Mutating a nanobody against acylphosphatase

The target is acylphosphatase from Actinomycetes.

Target sequence: MISKRVIASGDVQGVYYRDTCRSTAVRHGVRGWVRNLPDGSVEALFEGEPEAVERLVEWAHEGSPAAFVDDVQIFEQEPGGLEGFEVRPTPTPRR

Starting nanobody, numbered sequentially along the chain: QVQLVESGGGMVQPGGSLRLSCAASGFTFRYIHMSWVRRAPGKGPEWVSVIGGLFGDTSYADSVEGRFTISRDNAKNTLYLQMNSLKPEDTALYYCARRMFRGDISKARYWGQGTQVTVSS

Predicted structure:
């Protein structure tokens, strides 16, 4: 069980990136979430078996068919015991 | 900064072989699908082959299948194209590229400057 968080930048919003991410994660048994960020990037957390998580990190560099991913930042963290895979709302900037 | 540098081109007779290399830097190579694309004189770019990042799945254009073999060495950040049974119609400038080419020349930062392959008697 490992946990990786990614931030994908490029032309990644409005191109079904999040929907494709969720369906890909479910197919590989990966848990976590995905969300748009206010700066135009997409953030995701992948938790699961090492090989399955690596498949999702690899996928994140390609994205959905309409996406154009310029870069993916990768952060390792402790598994949180997440269940399922959800699309989360864009976080609101601090006021 | 992403850099892709092709090498290994040259002049060869029909039926001959060449091995192209592409040195990559400035990105996490092992996660990125990599492609070979070629541009013959007077023609637009033609996708040749693609190889997946970690899991190594390959695909080839019909015109080269069975003659060309794409490979990669993730420890050396290097992409390769073994070209066998070369034909005059394989004469082209060969580029390595991040991802499959989509016909958008404005994304040139996703490929190198190319290495020339010339197949002639």
């Amino acid at each position: 069980m490992i946990s990786k968080r990614v931030i994908a930048s490029g032309d990644v919003q409005g191109v079904y990136y999040r929907d494709t991410c969720r369906s890909t994660a479910v197919r590989h048994g990966v848990r976590g979430w995905v969300r748009n960020l206010p700066d135009g990037s997409v953030e995701a957390l992948f938790e699961g078996e090492p090989e399955a998580v690596e498949r999702l990190v690899e996928w994140a560099h390609e994205g959905s068919p309409a996406a154009f991913v310029d870069d993916v930042q990768i952060f390792e963290q402790e598994p949180g015991g997440l269940e399922g895979f959800e699309v989360r709302p864009t976080p609101t900037p601090r006021r | 900064q992403v850099q892709l540098v092709e090498s290994g081109g040259g002049m060869v007779q029909p039926g001959g072989s060449l091995r192209l290399s592409c040195a990559a830097s400035g990105f996490t190579f092992r996660y990125i699908h990599m492609s070979w694309v070629r541009r013959a004189p007077g023609k637009g770019p033609e996708w040749v082959s693609v190889i997946g990042g970690l899991f190594g799945d390959t695909s080839y254009a019909d015109s080269v299948e069975g003659r060309f073999t794409i490979s990669r060495d993730n420890a050396k950040n290097t992409l390769y194209l073994q070209m066998n049974s070369l034909k005059p119609e394989d004469t082209a400038l060969y580029y390595c590229a991040r991802r499959m080419f989509r016909g958008d020349i404005s994304k040139a930062r996703y490929w190198g400057q190319g290495t020339q392959v010339t197949v002639s008697s």

All structures and outcomes here are computed predictions rather than measurements, and real binding may differ.

What happens when the binder receives Leu54→Lys and Lys107→Leu? Leu54, in CDR2, rests against the target's Glu54 and hydrogen-bonds through its backbone to target Glu58. Lys107, in CDR3, lies against target Phe68.

Result: The predicted effect is negative. The variant has no reliable placement on the target, so contacts cannot show which mutation is responsible.

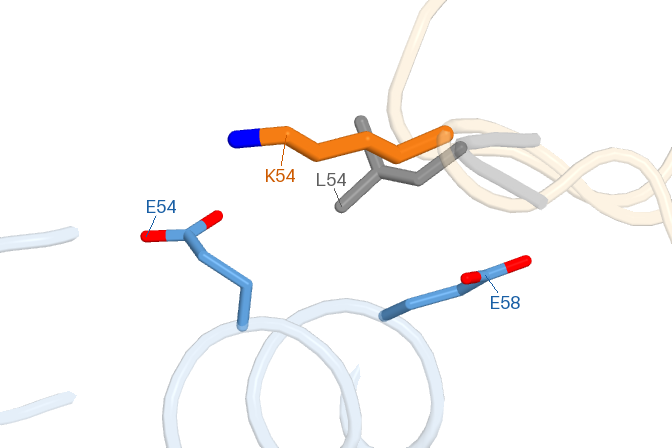
Leu54→Lys, with the old side chain in gray, the new one in orange and target Glu54 and Glu58 in blue. Dashes in these pictures mark polar contacts in a single prediction; some don't hold up in repeat predictions, and the text doesn't count them.

How does the starting design respond to Phe29→Ala and Arg99→Gly? Phe29, in CDR1, makes no lasting target contact. Arg99, in CDR3, forms a salt bridge with the target's Glu62, hydrogen-bonds to its Ala67 backbone and touches its Phe68.

Result: The pair is predicted to destabilize the complex, and no clear binding mode emerges. Phe29 may support its loop from within, though this step does not isolate it.

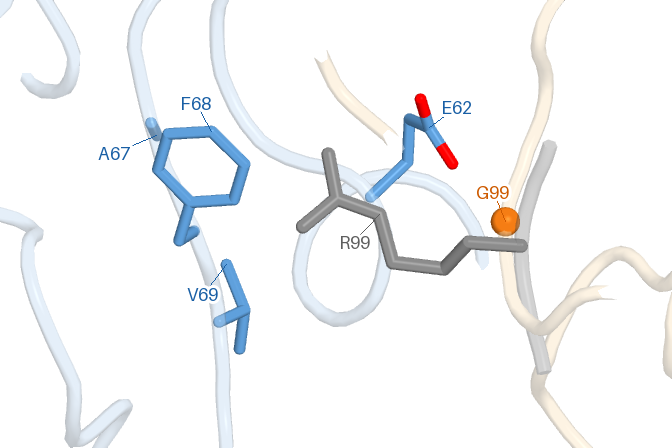
Arg99→Gly beside target Glu62, Ala67, Phe68 and Val69.

What if Arg99→Gly comes with Phe101→Ala instead? The same arginine contacts are at stake, while Phe101, also in CDR3, has no regular partner on the target.

Result: The predicted effect is positive, and this becomes the best design so far. Gly99 only grazes target Glu62, and Ala101 makes no lasting contact. The binder's Lys107, however, leaves target Phe68 for a salt bridge with Glu62 and hydrogen bonds to the target backbone at Ser64 and Ala67. Removing two bulky side chains may let CDR3 settle differently.

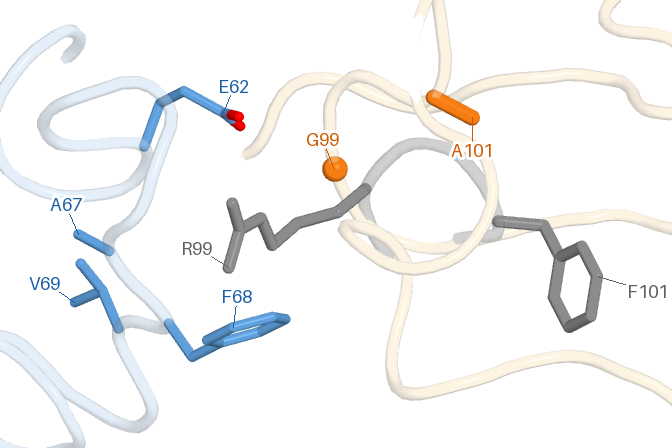
Arg99→Gly and Phe101→Ala with target Glu62, Ala67, Phe68 and Val69.

What do Ile32→Trp, Leu54→Ile and Met100→Leu do to that design? Ile32, in CDR1, touches target His61, and Leu54 meets target Glu54 and Glu58. Met100, in CDR3, rests on target Glu62 and makes a backbone hydrogen bond to it.

Result: The mutations are predicted to stabilize the complex greatly, and all three are carried forward in the best design so far. Trp32 spreads across the target's His61, Val69, Asp70 and Asp71. Ile54 keeps the leucine's contacts, while Leu100 only brushes Glu62. The binder's Tyr31 gains a hydrogen bond to target Lys4 and packing on target Glu54, and its Arg98 loses a bond to the target's Val69 backbone. The broad indole ring is a plausible contributor, but its share cannot be separated.

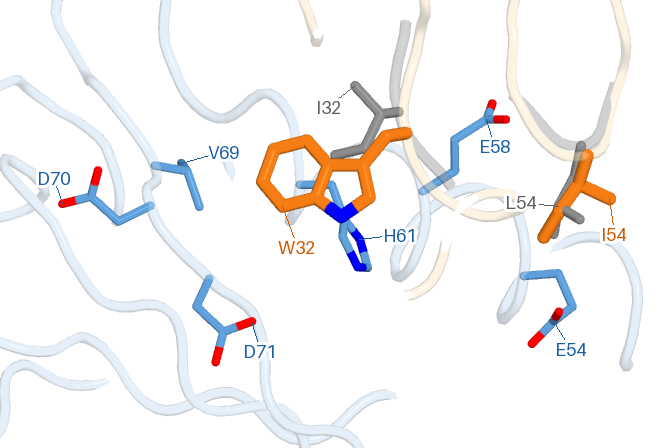
Ile32→Trp and Leu54→Ile with target Glu54, Glu58, His61, Val69, Asp70 and Asp71.

What follows from Tyr31→Arg, Phe55→Tyr and Arg109→Lys? Tyr31, in CDR1, hydrogen-bonds to the target's Lys4 and Glu54 and nestles among its Glu54, Val57, His61 and Ile74. Phe55, in CDR2, covers target Glu51, Glu54 and Arg55. Arg109, in CDR3, forms a salt bridge with target Asp11 and touches Phe68.

Result: The predicted effect is strongly negative, and the binder's position becomes uncertain. Arginine may be a poor substitute for a ring in the partly nonpolar site around Val57 and Ile74, although the other mutations could contribute.

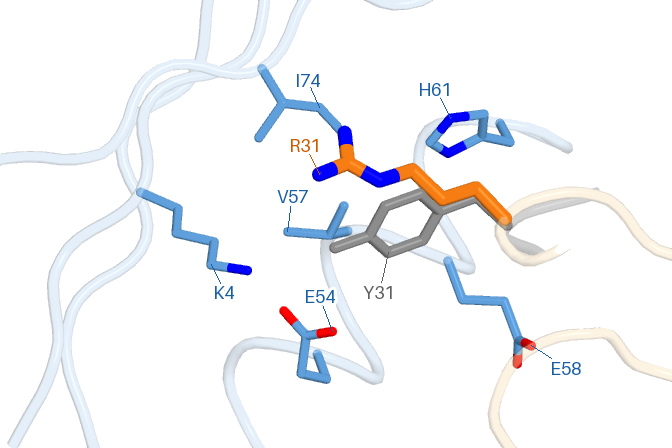
Tyr31→Arg, overlaid on the earlier pose, with target Lys4, Glu54, Val57, His61 and Ile74.

How do Trp32→Asp, Gly53→Glu and Phe55→Gln fare? Trp32 spans target His61 and the strand from Val69 to Asp71. In CDR2, the Gly53 backbone hydrogen-bonds to target Glu58, and Phe55 lies along the same target helix.

Result: A large destabilization is predicted, with no dependable arrangement of the two proteins. The step removes two aromatic surfaces and brings two negative charges to an acidic face, so lost packing and repulsion are both likely.

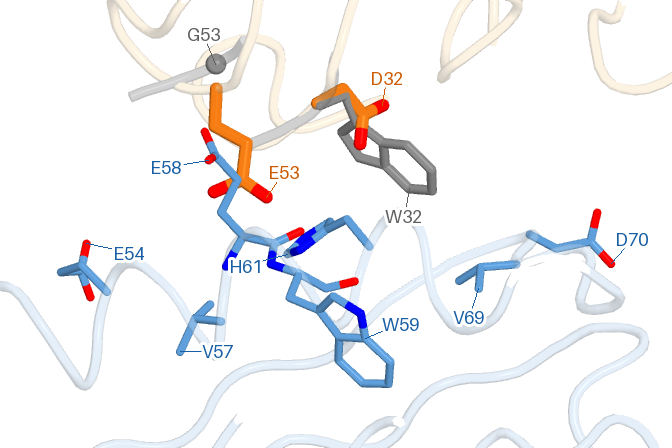
Trp32→Asp and Gly53→Glu, overlaid on the earlier pose, with target Glu58, His61, Val69 and Asp70.

What about two lysines, Tyr31→Lys and Arg102→Lys? Tyr31 sits among target Lys4, Glu54, Val57, His61 and Ile74. Arg102, in CDR3, forms a salt bridge with the target's Glu62, hydrogen-bonds to its Gly63 backbone and leans on its Pro65.

Result: The predicted effect is strongly negative, and the variant cannot be placed with confidence. Both variants with a positive residue at binder position 31 fare badly, suggesting that charge cannot replace the ring, though neither tests this alone.

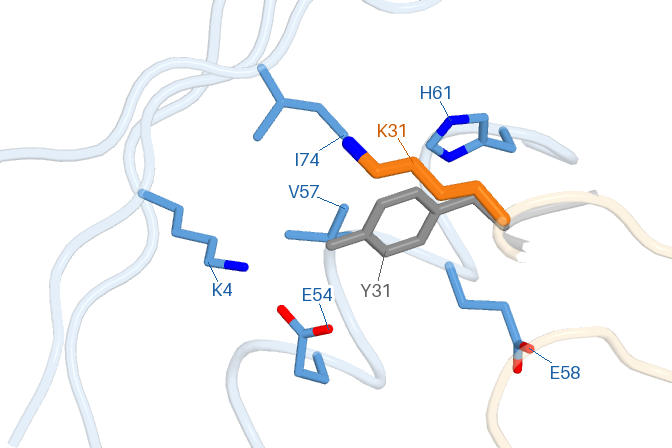
Tyr31→Lys, overlaid on the earlier pose, with target Lys4, Glu54, Val57, His61 and Ile74.

Where do Trp32→Phe, Ala101→Asn and Ile105→Phe lead? Trp32 touches target His61 and Val69 through Asp71. In the best design so far, Ala101 rests on target Glu62 and bonds to it through its backbone. Ile105, in CDR3, has no consistent target contact.

Result: They are predicted to destabilize the complex. Phe32 reaches only His61, and neither Asn101 nor Phe105 engages the target. Among other shifts, binder Arg98 regains its bond to target Val69, but Tyr31 loses target Lys4 and Arg102 loses its salt bridge. The smaller ring may be too short to span helix and strand.

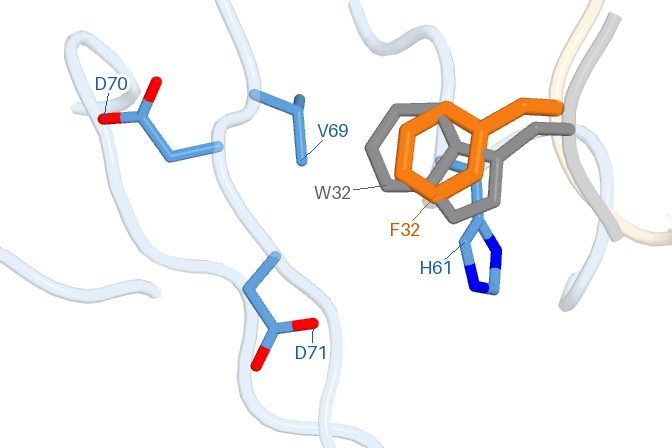
Trp32→Phe with target His61, Val69, Asp70 and Asp71.

What is the effect of Asp57→Gln and Gly99→Lys? Asp57, in CDR2, makes only glancing contact with target Arg55, as Gly99 does with target Glu62.

Result: The predicted effect is strongly negative. Gln57 has no lasting contact, and Lys99 hydrogen-bonds to the target's His61 backbone. Meanwhile, binder Ala101 stops packing against Glu62, and Arg102 loses its bonds to target Glu62 and Gly63. A long side chain at position 99 probably displaces the neighbouring loop residues.

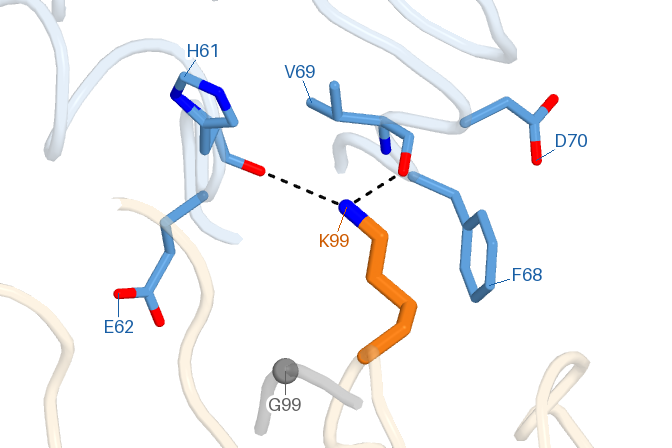
Gly99→Lys with target His61, Glu62, Phe68, Val69 and Asp70.

How does the complex respond to Phe55→Tyr, Gly99→Asp and Arg102→Lys? Phe55 covers target Glu51, Glu54 and Arg55, Gly99 skims target Glu62, and Arg102 holds target Glu62, Gly63 and Pro65.

Result: It is predicted to be much less stable. Tyr55 hydrogen-bonds to Arg55 and rests on it but leaves both glutamates, and Asp99 only grazes target Phe68. Lys102 keeps the salt bridge and Pro65 contact and bonds to the target backbone at Glu62, Ser64 and Ala67. Binder Ala101 loses its packing, and Lys107 its bond to Pro65. The new hydrogen bonds apparently cannot offset lost packing and an acid placed near Glu62.

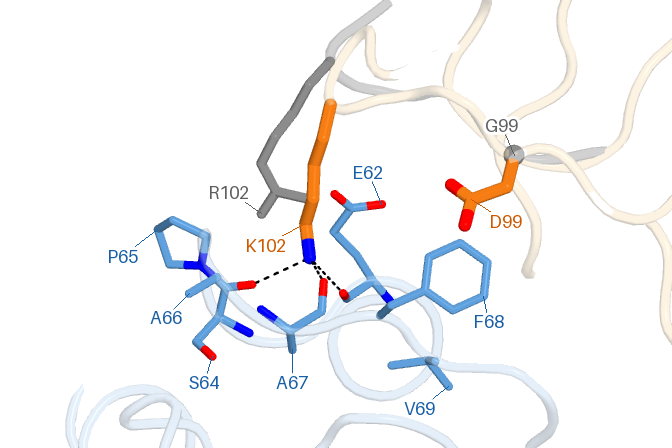
Arg102→Lys and Gly99→Asp, with the old binder overlaid on the new pose, near target Glu62, Ser64, Pro65, Ala67 and Phe68.

What do two asparagines, Ala101→Asn and Arg109→Asn, bring? Ala101 sits against target Glu62, while Arg109 pairs with target Asp11 and touches Phe68.

Result: The predicted effect is negative. Asn101 hardly meets Glu62. Asn109 keeps Phe68 and bonds to the target's Val69 backbone, but the salt bridge is gone. Binder Trp32 also slips off target Val69 and Asp70, and Phe55 off target Glu54, suggesting that CDR3 mutations can shift the other loops.

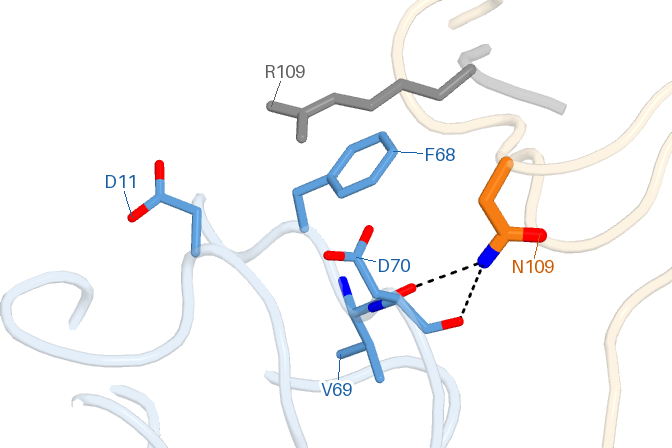
Arg109→Asn with target Asp11, Phe68, Val69 and Asp70.

What happens with Arg30→Ser, Gly53→Asp and Arg102→Gly? Arg30, in CDR1, has no regular target partner. The Gly53 backbone bonds to target Glu58, and Arg102 engages target Glu62, Gly63 and Pro65.

Result: This step is predicted to destabilize the complex severely, leaving no trustworthy pose. Plausibly, Asp53 crowds and repels Glu58, while Gly102 has no side chain to pair with Glu62.

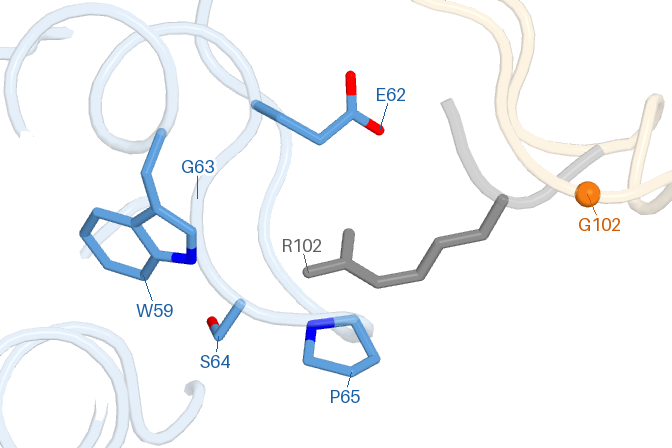
Arg102→Gly, overlaid on the earlier pose, with target Trp59, Glu62, Gly63 and Pro65.

How do His33→Tyr, Leu100→Phe and Arg102→Tyr compare with the best design so far? His33, in CDR1, lies against target Glu58. Leu100 brushes target Glu62, the salt-bridge partner of Arg102.

Result: The predicted effect is about neutral, and the mutations are not kept. Tyr33 touches Glu58 and Glu62, and the Phe100 backbone bonds to Glu62. Tyr102 rests on the target's Glu62 and Pro65 and hydrogen-bonds to its Trp59 and Gly63 backbone. These contacts may make up for the missing salt bridge.

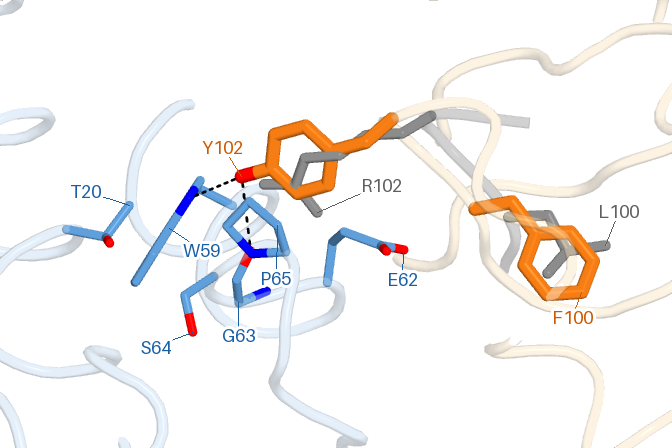
Arg102→Tyr and Leu100→Phe with target Trp59, Glu62, Gly63 and Pro65.

What if Arg102→Tyr comes with His33→Pro and Leu100→Val? Again, the old residues meet the target at Glu58 and around Glu62.

Result: Here the predicted effect is negative. Pro33 touches target His61 and Glu62, and Val100 also meets Glu62, but Tyr102 finds no stable contact. The binder's Ile54 and Ala101 both lose packing. What tyrosine can do at position 102 seems to depend on the surrounding residues.

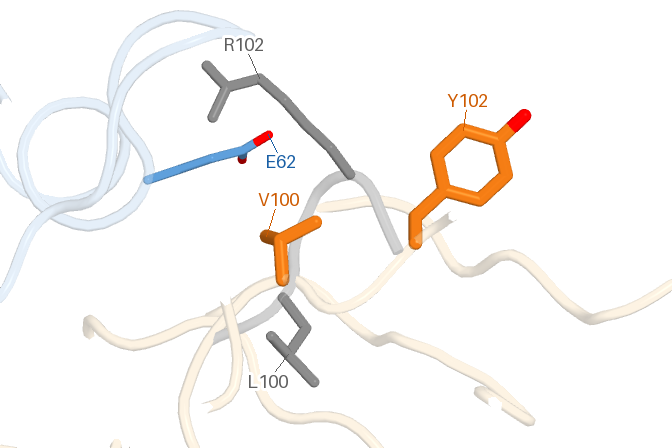
Arg102→Tyr and Leu100→Val near target Glu62, with the old binder overlaid on the new pose.

What comes of Phe55→Met and Arg98→Gly? Phe55 lies over target Glu51, Glu54 and Arg55, and Arg98, in CDR3, hydrogen-bonds to the target's Asp70 backbone.

Result: Strong destabilization is predicted, and the binding geometry is unresolved. Methionine lacks a flat ring and glycine cannot reach as arginine does, so either loss could matter.

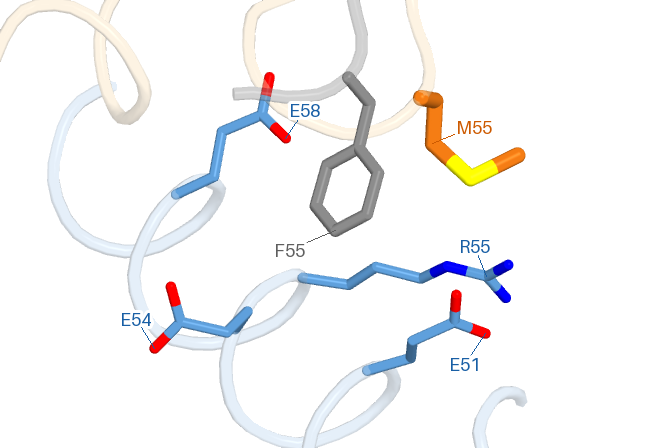
Phe55→Met with target Glu51, Glu54, Arg55 and Glu58.

How about three neighbouring mutations, Leu100→Phe, Ala101→Pro and Arg102→Tyr? All three old residues meet target Glu62: Leu100 faintly, Ala101 by packing and a backbone hydrogen bond, and Arg102 by a salt bridge.

Result: The predicted effect is negative. Phe100 bonds to Glu62 through its backbone, but Pro101 and Tyr102 make no lasting contact. Proline has no amide hydrogen to donate and restricts the backbone, which may turn this stretch away from the target.

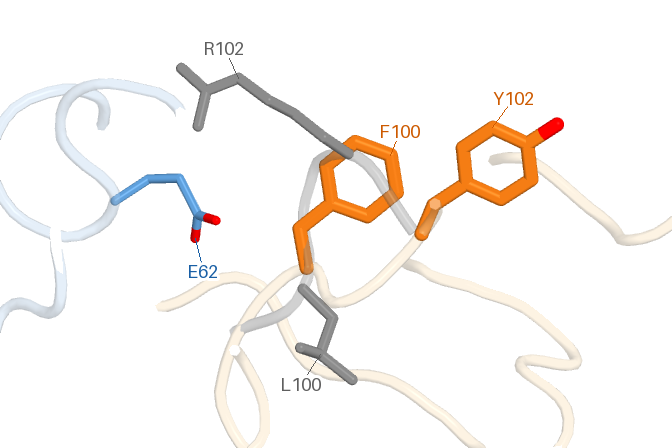
Arg102→Tyr and Leu100→Phe near target Glu62, with the old binder overlaid on the new pose.

What do Phe55→Trp, Leu100→Asn and Arg102→Pro change? Phe55 touches target Glu51, Glu54 and Arg55, Leu100 skims target Glu62, and Arg102 holds target Glu62, Gly63 and Pro65.

Result: They are predicted to destabilize the complex markedly. Trp55 trades Glu54 packing for a hydrogen bond to target Glu58, and Asn100 bonds to Glu62. Pro102 holds nothing steadily, and binder Ala101 loses its packing. The CDR3 losses may outweigh the new bonds.

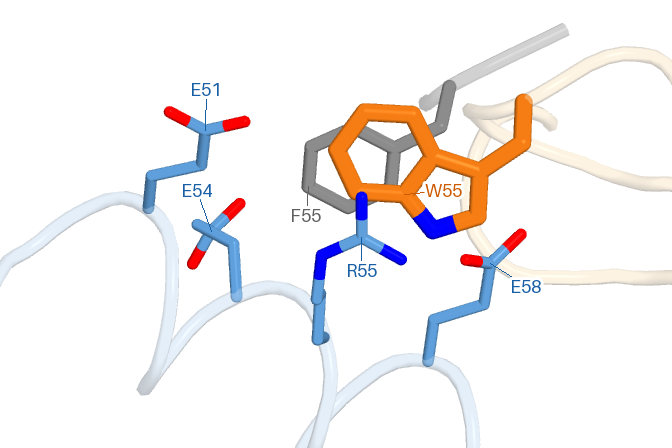
Phe55→Trp with target Glu51, Glu54, Arg55 and Glu58.

Where do Arg30→Lys, Arg98→Gln and Gly99→Lys take the design? Arg30 has no persistent target contact, Arg98 bonds to the target's Asp70 backbone, and Gly99 grazes its Glu62.

Result: The predicted effect is strongly negative. Lys30 gains a salt bridge with target Glu54 and Lys99 bonds to the target's Val69 backbone, but Gln98 disengages. Binder Ala101 and Arg102 lose the same contacts as in the earlier Lys99 variant, supporting the idea that this lysine disturbs the loop.

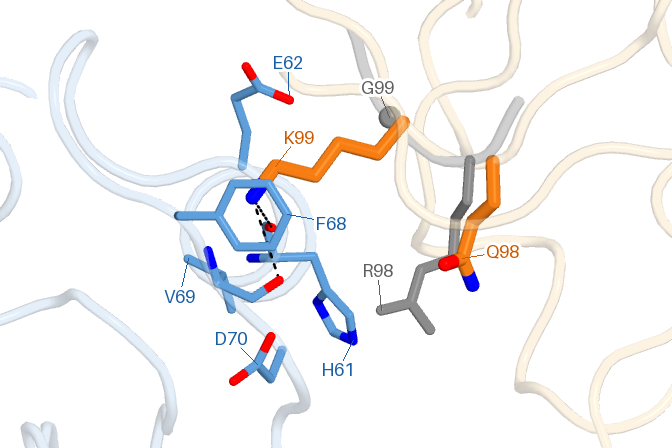
Gly99→Lys and Arg98→Gln with target His61, Glu62, Phe68, Val69 and Asp70.

What is the outcome of Tyr31→His, Gly99→Thr and Leu100→Phe? Tyr31 bonds to target Lys4 and Glu54 and lies against Val57, His61 and Ile74, while Gly99 and Leu100 lightly touch target Glu62.

Result: The combination is predicted to destabilize the complex. His31 retains only His61 and Ile74, Thr99 has no lasting contact, and Phe100 rests on His61 and Glu62. Binder Gly53 and Ile54 both lose their backbone bonds to target Glu58. Histidine probably lacks the reach of tyrosine, although the CDR3 mutations may also move the binder.

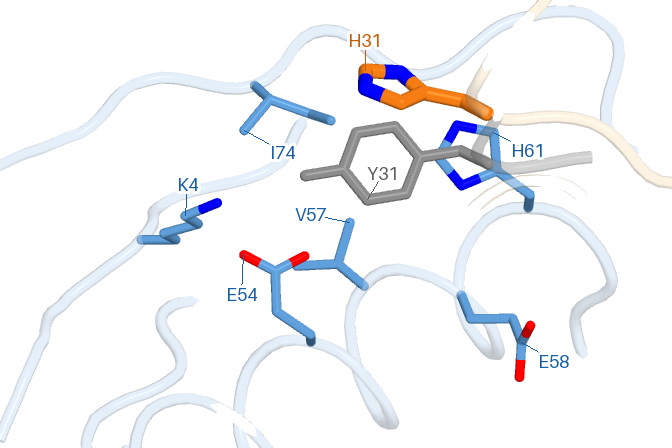
Tyr31→His with target Lys4, Glu54, Val57, Glu58, His61 and Ile74.

The best design overall comes from the fourth step. It carries Ile32→Trp, Leu54→Ile, Arg99→Gly, Met100→Leu and Phe101→Ala, has a confidently modelled interface, and is predicted to form a far more stable complex than the starting design.

Final sequence: QVQLVESGGGMVQPGGSLRLSCAASGFTFRYWHMSWVRRAPGKGPEWVSVIGGIFGDTSYADSVEGRFTISRDNAKNTLYLQMNSLKPEDTALYYCARGLARGDISKARYWGQGTQVTVSS

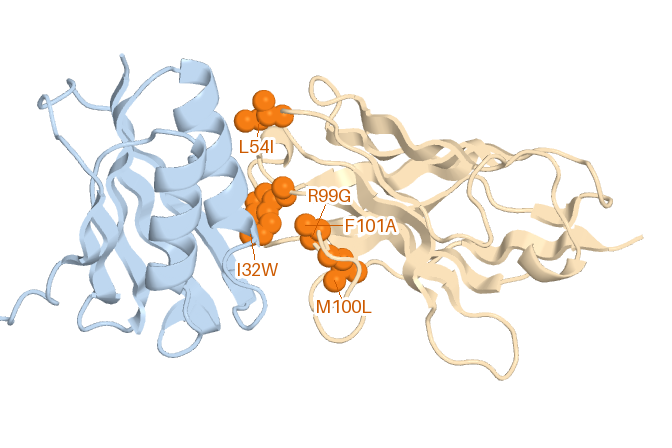
The whole final complex, with the target pale blue, the binder pale orange and side chains that differ from the start as orange spheres.

The predictions favor a binder that lays aromatic rings on this acidic face, although every step combines mutations and individual preferences are therefore inferred. Tyrosine at binder position 31 both packs and hydrogen-bonds, reaching target Lys4 and Glu54. Tryptophan at 32 spans from target His61 to the Val69 to Asp71 strand, and phenylalanine at 55 covers the target helix near Glu51 and Arg55. The backbones of binder Gly53 and Ile54 hold target Glu58.

In CDR3, the predictions favor small residues, glycine at 99 and alanine at 101, with arginines at 98, 102 and 109 reaching the target's Asp70 backbone, Glu62 and Asp11, respectively. Tyrosine at 102 is tolerated in only one of the combinations tried. The predictions disfavor variants with acids at binder positions 32, 53 or 99, positive residues at 31, lysine at 99, or proline at 101 or 102, and they give little reward for new hydrogen bonds that come at the cost of existing packing and salt bridges.